# Designing a nanobody against a bacterial DUF2147 protein

The target, a bacterial DUF2147 domain-containing protein or one domain of it: MKKYLVLANFVFFMTQLLSAQSKDAIAGKWENPTKEGRLEIYERDNKFYGKLYWLKNMNDKNGNPKLDEGNPDPTLRNRHILGLEILRKFSYAGENVWDDGEIYDPKSGKIYKCKMTLKDSNTLQIRGYIGFSFLGRTEIWKRVNDAL

The starting nanobody: EVQLVESGGGLVQAGDSLRLSCTASGRISSDDYMAWFRQAPGKEREFVSVILLSDGTADYADSVRGRFSISADSAKNTVYLQMNSLKPEDTAVYYCAVIVIRFSLGGLSLEQYIHWGQGTQVTVSS

In silico complex, binder last:
């Protein structure tokens, strides 16, 4: 009895550790296919978020930092795009899928439903949806080491 | 620029079938969608059906599900709408569309462009 209880608790602890590691596999730094932007993905409050931590071109044509000028809230329009949290509120759905999230587009100020799938440890599939039916677009992002 | 030519419209009786075709000129990516919309007199243009060219995944408005079937011939840049069990309520101008969705600028922009055809009239008499 006690041997099986200790073993069952160990197996339960190991499955919780593996589950946490599985859901955390998306965390880290990712670069888009055109190498123009990089996102850092992290967990907060049992949801996953991503901030835009690097842009190839962070300034506009006049040399000023790009701003969140498309935001529907006028009080937020002076925020720099660099550092914005554009991936929001993703829930881990198992089997390398993070679902029910959103992607914010600072150019248009629009929010789209979004799903992420980890194809392998260095390959992230991001699919954004445009609002009716199954219509959307998928991109493949690659993991980035901090030295880059 | 993409140009769309619909064909196959006409006057039919309730219960009949009709097949619409739409051929796109210019380049269309397999990641693009082709769709049918319709506009009845005095009404807003409404969604009918859509197909993803890369894998043939399709969807339909509830009002036509089970009666209409969308298909594509990617080699010919052509989409078809098979319309069965037609009703007077299906009377409309049917428009073909190409729907282009793109990520740009590091995933910061999800853009949609719709290219419309000129339309073809379908009239279903009782």
């Amino acid at each position: 009895m006690k041997k099986y209880l200790v073993l069952a608790n160990f197996v339960f602890f190991m499955t919780q550790l593996l589950s946490a590691q599985s859901k955390d596999a998306i965390a880290g730094k990712w670069e888009n296919p055109t190498k123009e932007g990089r996102l850092e993905i992290y967990e907060r409050d049992n949801k996953f978020y991503g901030k835009l931590y690097w842009l190839k071109n962070m300034n506009d044509k006049n040399g000023n930092p790009k701003l969140d000028e498309g935001n529907p809230d006028p009080t937020l329009r002076n925020r720099h795009i660099l550092g914005l949290e554009i991936l929001r509120k993703f829930s881990y759905a198992g089997e390398n899928v993070w679902d029910d999230g959103e992607i914010y587009d600072p150019k248009s100020g629009k929010i789209y439903k979004c799903k992420m799938t980890l194809k392998d440890s260095n390959t992230l599939q991001i699919r954004g949806y445009i609002g009716f039916s199954f219509l959307g677009r998928t991109e493949i992002w690659k993991r980035v080491n901090d030295a880059l | 620029e993409v140009q769309l030519v619909e064909s196959g419209g006409g006057l039919v009786q309730a219960g009949d079938s009709l097949r619409l075709s739409c051929t796109a000129s210019g380049r269309i990516s397999s990641d693009d969608y082709m769709a049918w919309f319709r506009q009845a007199p005095g009404k807003e243009r409404e969604f009918v059906s859509v197909i993803l060219l890369s894998d043939g995944t399709a969807d339909y408005a509830d009002s036509v599900r089970g009666r209409f079937s969308i298909s594509a011939d990617s080699a010919k840049n052509t989409v078809y709408l098979q319309m069965n069990s037609l009703k007077p309520e299906d009377t409309a101008v049917y428009y073909c569309a190409v729907i282009v969705i793109r990520f740009s600028l590091g995933g910061l922009s999800l853009e949609q462009y719709i290219h419309w055809g000129q339309g073809t009239q379908v009239t279903v008499s009782s």

The site has a hydrophobic stretch, the target's Ile130, Phe132, Phe134 and Leu135, flanked by Arg127 and Arg137. The nanobody covers it with Tyr33 in CDR1, framework Phe47, several CDR2 residues, and Ile99 and Ile101 in CDR3. The rest of CDR3 reaches across strands and loops bearing the target's Asp105, Lys107, Tyr112 and Glu139. Numbering is sequential along each chain, without an antibody scheme.

All structures and outcomes here are computed, and none comes from an experiment. Each step mutates the parent, the best design so far, and only improvements are carried forward.

## Step 1

If we change Arg102 to Leu and Leu105 to Tyr in CDR3, should we expect the binder to improve?

Result: No, expect a decline. In the parent, Arg102 packs against the target's Arg137 despite their like charges, and Leu105 grazes the target's Glu36 and Lys66. The mutant has no reliable placement, so contacts cannot show which mutation is responsible.

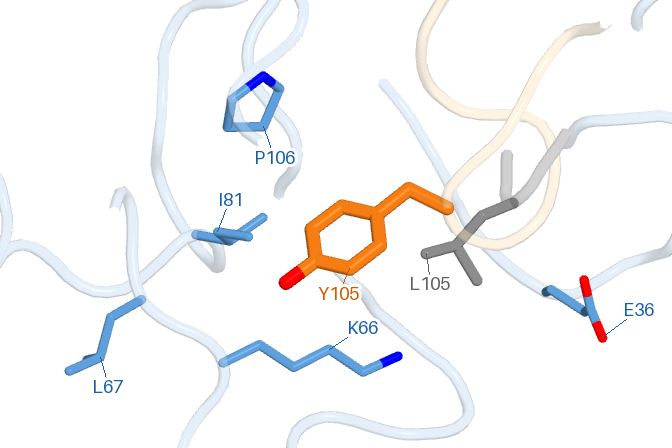
Leu105 to Tyr near the target's Glu36 and Lys66, with the old side chain gray, the new one orange and target residues blue. In every panel, a dashed line is a polar contact in that particular model; a bond that most other predictions lack is treated as absent in the text.

## Step 2

What would you anticipate for binding from Ile99 to Ser with Leu110 to Met, both in CDR3?

Result: A large predicted decline. Ile99 rests on the target's Leu135, and Leu110 on its Tyr112 and Gly128. The mutant cannot be placed with confidence. Small, polar serine may leave Leu135 poorly covered, though flexible methionine could also contribute.

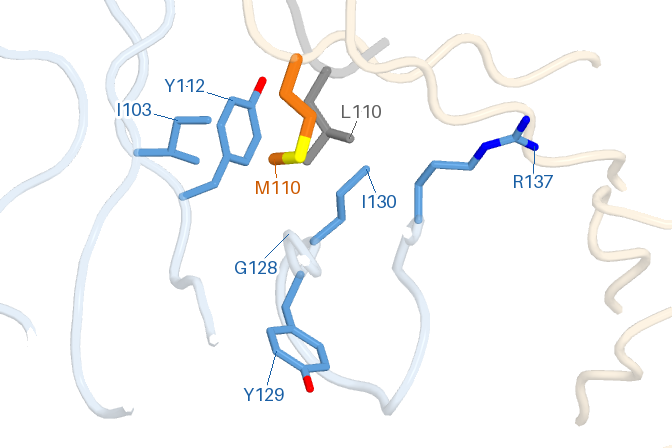
Leu110 to Met beside the target's Tyr112 and Gly128.

## Step 3

Evaluate Ser109 to Gly in CDR3: better binder, worse binder, or equivalent?

Result: A better binder, as modelled. Serine packs against the target's Asp105, whereas glycine only brushes it, but the binder's Gly106 gains a backbone hydrogen bond to the target's Glu36. Glycine's backbone freedom probably helps the loop settle. Gly109 joins the parent.

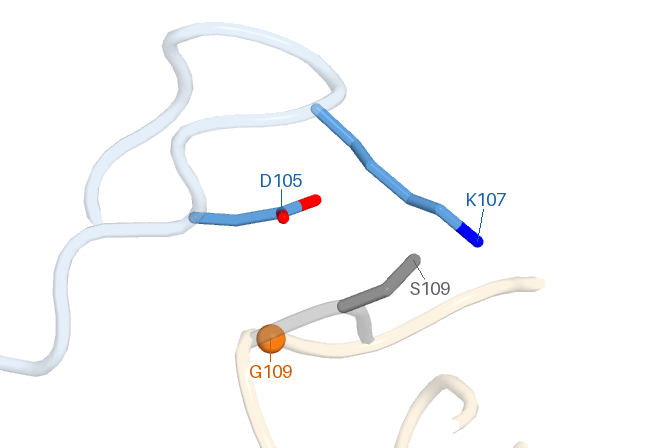
Ser109 to Gly near the target's Asp105 and Lys107.

## Step 4

After Leu52 to Arg in CDR2, does predicted binding go down?

Result: Yes, it goes down. Arginine keeps leucine's packing on the target's Phe134 but brings a positive charge near its Arg127. Some packing is gained elsewhere, while Gly106 loses its bond to the target's Glu36. Charge repulsion is a likely cause.

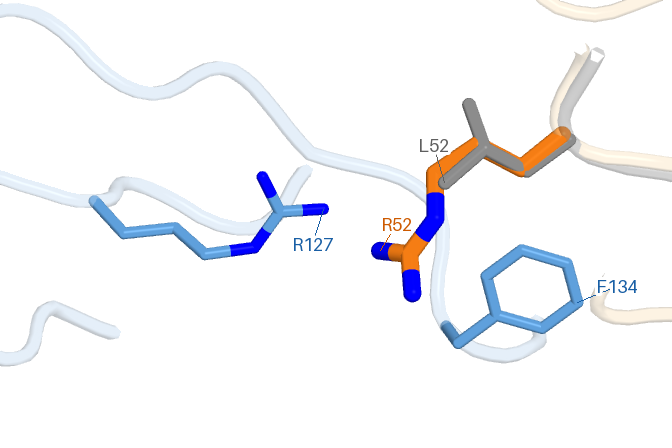
Leu52 to Arg beside the target's Arg127 and Phe134.

## Step 5

Tighter or looser binding after Ile101 to Phe and Phe103 to Tyr in CDR3?

Result: Much looser, by prediction. Ile101 packs on the target's Ile130, Leu135, Gly136 and Arg137, and its backbone hydrogen-bonds to Arg137. Phe103 lies against the target's Arg137, Thr138 and Glu139. No dependable complex emerges, perhaps because both larger side chains crowd a close fit.

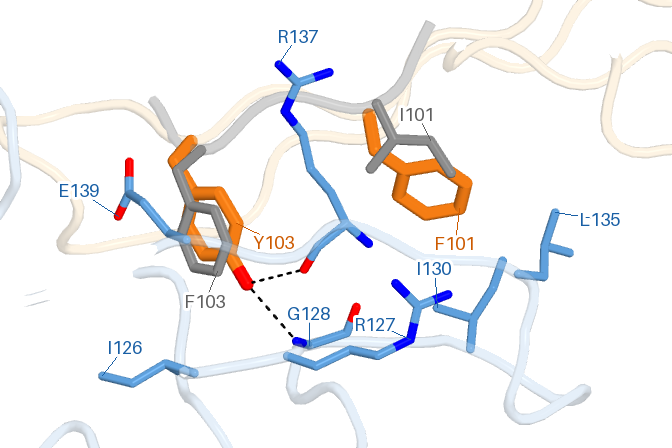
Ile101 to Phe and Phe103 to Tyr among the target's Ile130, Leu135, Arg137 and Glu139.

## Step 6

If we pair Ile101 to Phe with Phe103 to Ile, should we expect improvement?

Result: No, expect a steep decline. The binder's position is again uncertain. Phe101 is common to both attempts, suggesting that a ring fits poorly between the target's Ile130 and Leu135, but neither attempt separates it from the loss of Phe103.

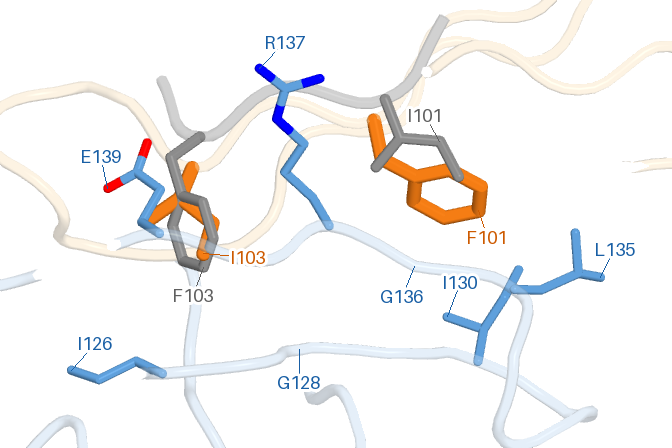
Ile101 to Phe and Phe103 to Ile near the target's Ile126, Ile130 and Arg137.

## Step 7

If you tried Thr57 to Arg and Asp59 to Trp in CDR2, what outcome would you anticipate?

Result: A predicted decline. Both original residues pack on the target's Phe134. Tryptophan still does, but arginine finds no lasting partner. Although the binder's Phe47 gains contact with Phe134, its Tyr33 loses both that ring and a hydrogen bond to the target's Arg127. The added bulk may disturb the packing around Phe134.

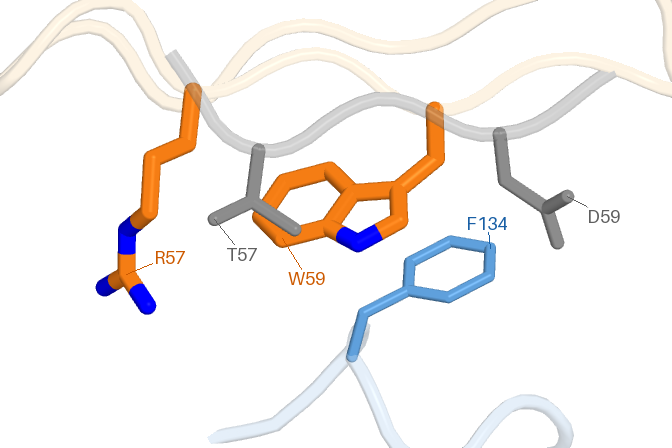
Thr57 to Arg and Asp59 to Trp around the target's Phe134.

## Step 8

Evaluate Leu108 to Asp with Leu110 to Val in CDR3: better, worse, or equivalent?

Result: Worse, in the prediction. Leu108 packs on the target's Leu52, while aspartate merely skims its Lys107. Valine keeps the target's Tyr112 and gains packing and a backbone hydrogen bond with its Asp105, but gives up Gly128 and Tyr129. The binder shifts, and its new contacts apparently cannot replace the two leucines' hydrophobic packing.

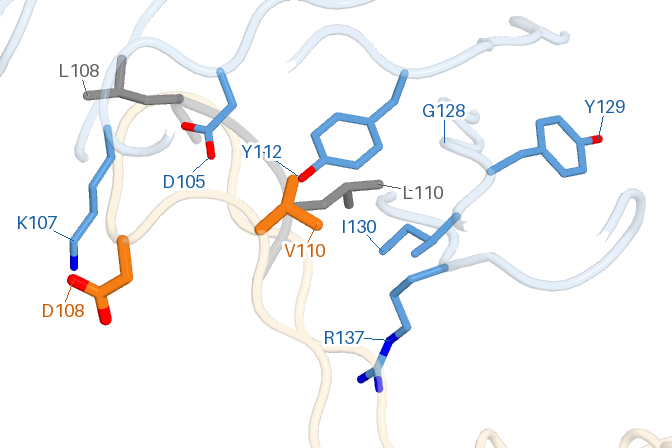
Leu108 to Asp and Leu110 to Val near the target's Asp105, Lys107 and Tyr112.

## Step 9

With Asp59 to Gly in CDR2 and Arg102 to Ile in CDR3, is binding expected to fall?

Result: Yes, it is expected to fall. Glycine hardly reaches the target's Phe134, and isoleucine has no stable contact where arginine lay against the target's Arg137. Lost packing may outweigh any relief from removing the like charge.

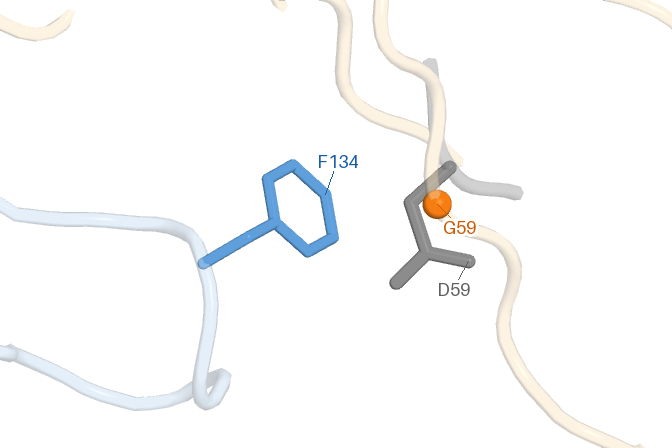
Asp59 to Gly beside the target's Phe134.

## Step 10

Tighter or looser after Tyr33 to His in CDR1 and Leu108 to Val in CDR3?

Result: Looser, as computed. Histidine still packs on the target's Phe134 and Leu135 but lacks tyrosine's hydrogen bonds to its Arg127 and Gly136 backbone. Valine touches the target's Ile86 instead of its Leu52. Either shorter side chain could account for the decline.

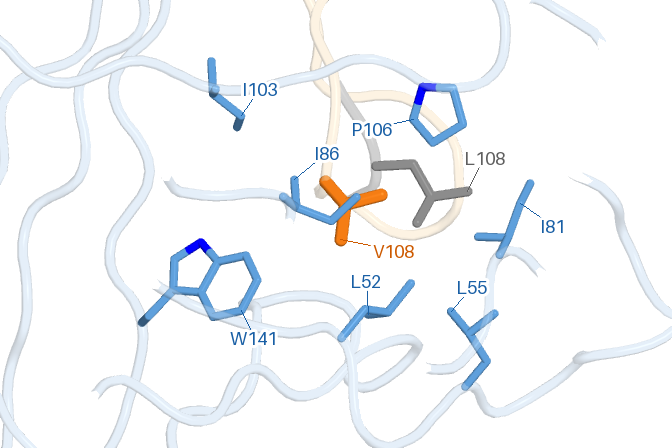
Leu108 to Val among the target's Leu52, Leu55, Ile81 and Ile86.

## Step 11

Should we expect Ile101 to Pro and Gln112 to Arg, both in CDR3, to improve the binder?

Result: No, expect a large decline. Both original residues pack on the target's Ile130, and the mutant has no trustworthy binding position. Proline lacks a backbone NH and restricts the chain, which could disrupt the backbone bond to the target's Arg137. Arginine might also be repelled by the target's Lys110.

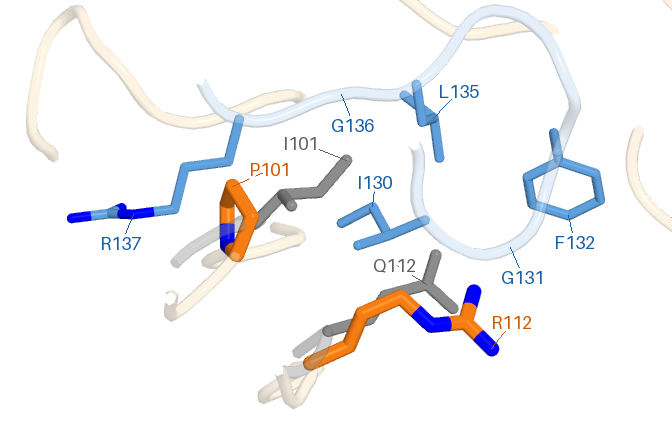
Ile101 to Pro and Gln112 to Arg near the target's Ile130, Leu135 and Arg137.

## Step 12

What would you anticipate from Leu105 to Pro and Gln112 to Asp in CDR3?

Result: A predicted improvement. Aspartate retains glutamine's packing on the target's Ile130, adds a salt bridge to its Lys110, and packs on and hydrogen-bonds to its Tyr112. Proline, like leucine, only grazes the target's Glu36, while the binder's Ser104 gains a hydrogen bond to the target's Asp105. The charge pairing is a plausible reason, though proline may help by stiffening the loop. Both mutations are kept.

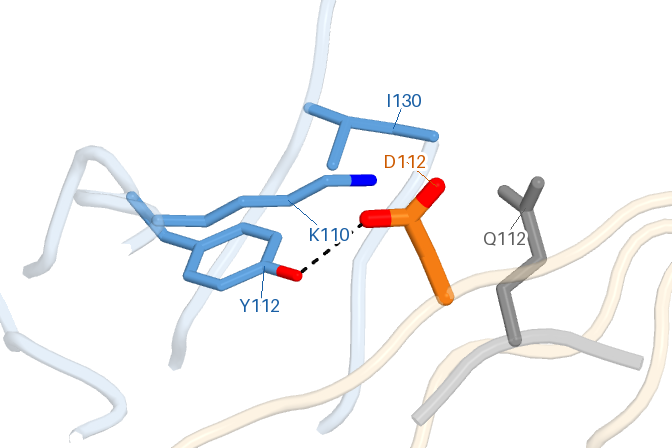
Gln112 to Asp beside the target's Lys110, Tyr112 and Ile130.

## Step 13

Evaluate Phe103 to Glu in CDR3: better, worse, or equivalent?

Result: A far worse binder, as modelled. The ring packs on the target's Ile126, Arg137, Thr138 and Glu139. Glutamate keeps only Glu139, a like charge. The binder's Ile101 also loses its packing and backbone bond with the target's Arg137, and new hydrogen bonds farther along CDR3 do not compensate. This single mutation suggests that the ring anchors its neighbours too.

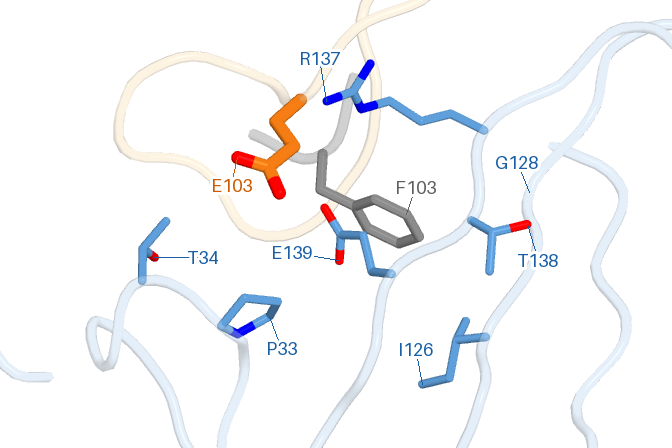
Phe103 to Glu among the target's Ile126, Arg137 and Glu139.

## Step 14

After Thr57 to Ser in CDR2 and Gly106 to Asp in CDR3, does predicted binding go down?

Result: No, it goes up. Serine packs on the target's Phe134, which threonine by now scarcely touches. Aspartate trades glycine's backbone bond to the target's Glu36 for a salt bridge with its Lys107. The binder's Ser104 switches its hydrogen bond to that lysine, Pro105 bonds through its backbone to the target's Asn32, and Leu108 gains the target's Ile81. This network may explain the gain, though neither mutation is tested alone. Both enter the parent.

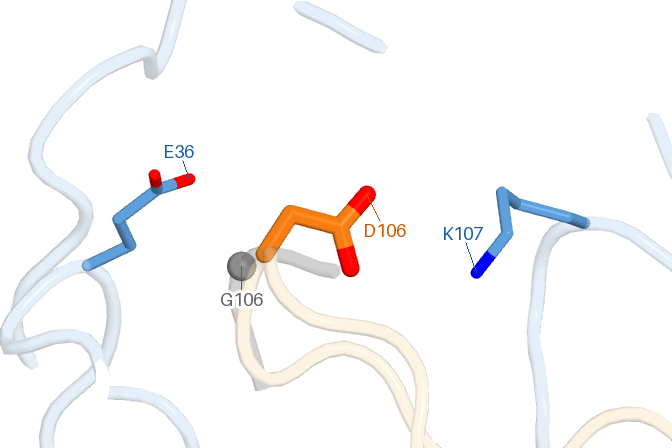
Gly106 to Asp near the target's Glu36 and Lys107.

## Step 15

Tighter or looser after Phe103 to Lys and Leu108 to Ile in CDR3?

Result: Predicted to be much looser. Leu108 now packs on the target's Leu55, Ile81 and Pro106, and the mutant yields no convincing complex. Lysine could in principle pair with the target's Glu139, but it sacrifices the ring and sits near its Arg137. Isoleucine's share is unknown.

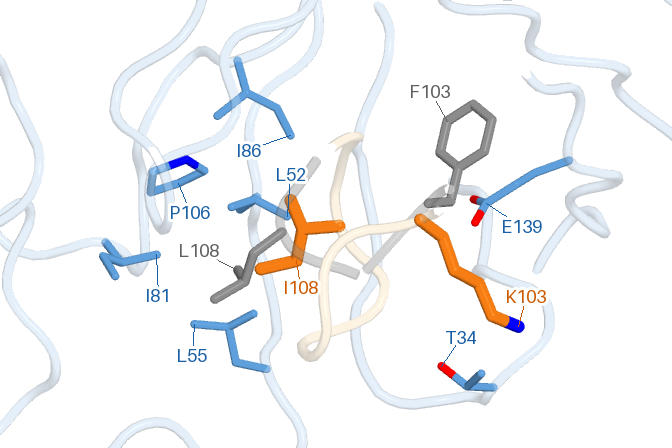
Phe103 to Lys and Leu108 to Ile near the target's Leu55, Ile81 and Glu139.

## Step 16

If we introduce Leu52 to Lys in CDR2 and Pro105 to Leu in CDR3, should we expect improvement?

Result: No, expect a decline. Leu52 only brushes the target's Phe134, and lysine, like arginine earlier, puts positive charge near its Arg127. Leu105 lacks proline's backbone hydrogen bonds to the target's Asn32 and Thr34, and Ser104 lets go of the target's Lys107. Repulsion and a less ordered loop may both contribute.

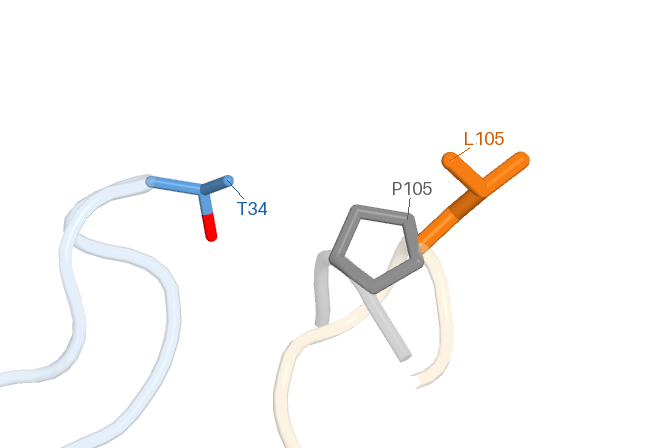
Pro105 to Leu beside the target's Thr34.

## Step 17

What outcome would you anticipate from Val50 to Gly in CDR2 with Leu110 to Trp in CDR3?

Result: A sharp predicted decline. Val50 packs on the target's Phe134 and Leu135, and Leu110 on its Ile103, Tyr112 and Gly128. The mutant's placement is unreliable. Glycine may leave a hole at one site while tryptophan overfills the other.

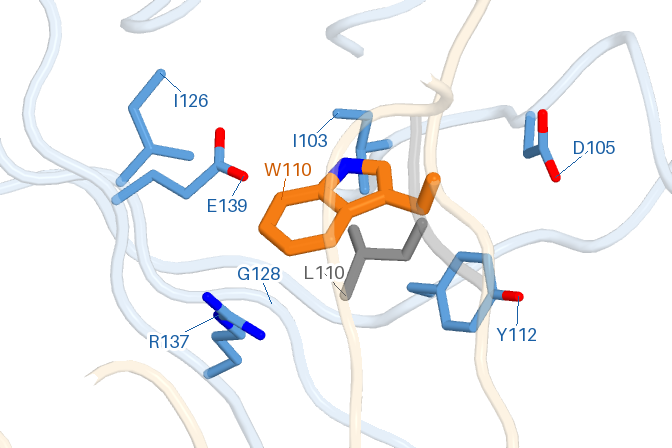
Leu110 to Trp among the target's Ile103, Tyr112 and Gly128.

## What this target wants

The best design comes from step 14 and carries Thr57 to Ser, Leu105 to Pro, Gly106 to Asp, Ser109 to Gly and Gln112 to Asp. It is predicted to bind far better than the start, with moderate confidence in the modelled interface.

Its sequence: EVQLVESGGGLVQAGDSLRLSCTASGRISSDDYMAWFRQAPGKEREFVSVILLSDGSADYADSVRGRFSISADSAKNTVYLQMNSLKPEDTAVYYCAVIVIRFSPDGLGLEDYIHWGQGTQVTVSS

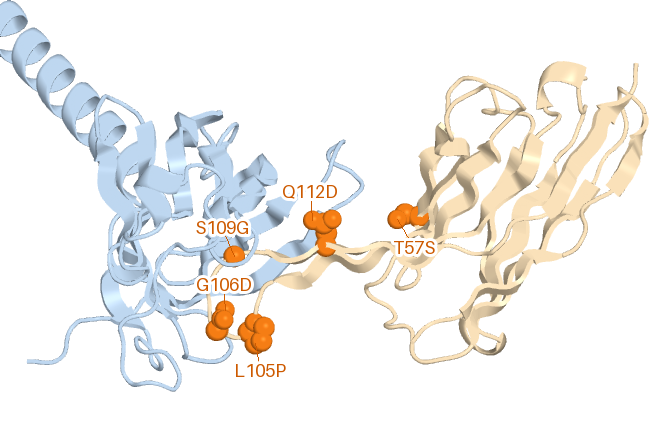
The whole final complex, with the target pale blue, the binder pale orange and side chains that differ from the start as orange spheres.

The predictions favor keeping the hydrophobic core. The binder's Tyr33, Phe47, Val50, Ile99 and Ile101 cover the target's stretch from Ile130 to Arg137, Phe103 supplies a ring beside Ile126, and Leu108 and Leu110 fill neighbouring nonpolar patches. Of these, only Phe103 is tested alone.

Around that core, they favor acidic side chains facing basic ones: the binder's Asp31, Asp106 and Asp112 pair with the target's Arg137, Lys107 and Lys110, respectively. They also favor glycine at binder position 109 and, less certainly, proline at 105 and serine at 57.

They disfavor positive charge at binder position 52, charged replacements for Phe103, extra bulk at 57 and 59 together, and combinations that reshape Ile101 or either CDR3 leucine.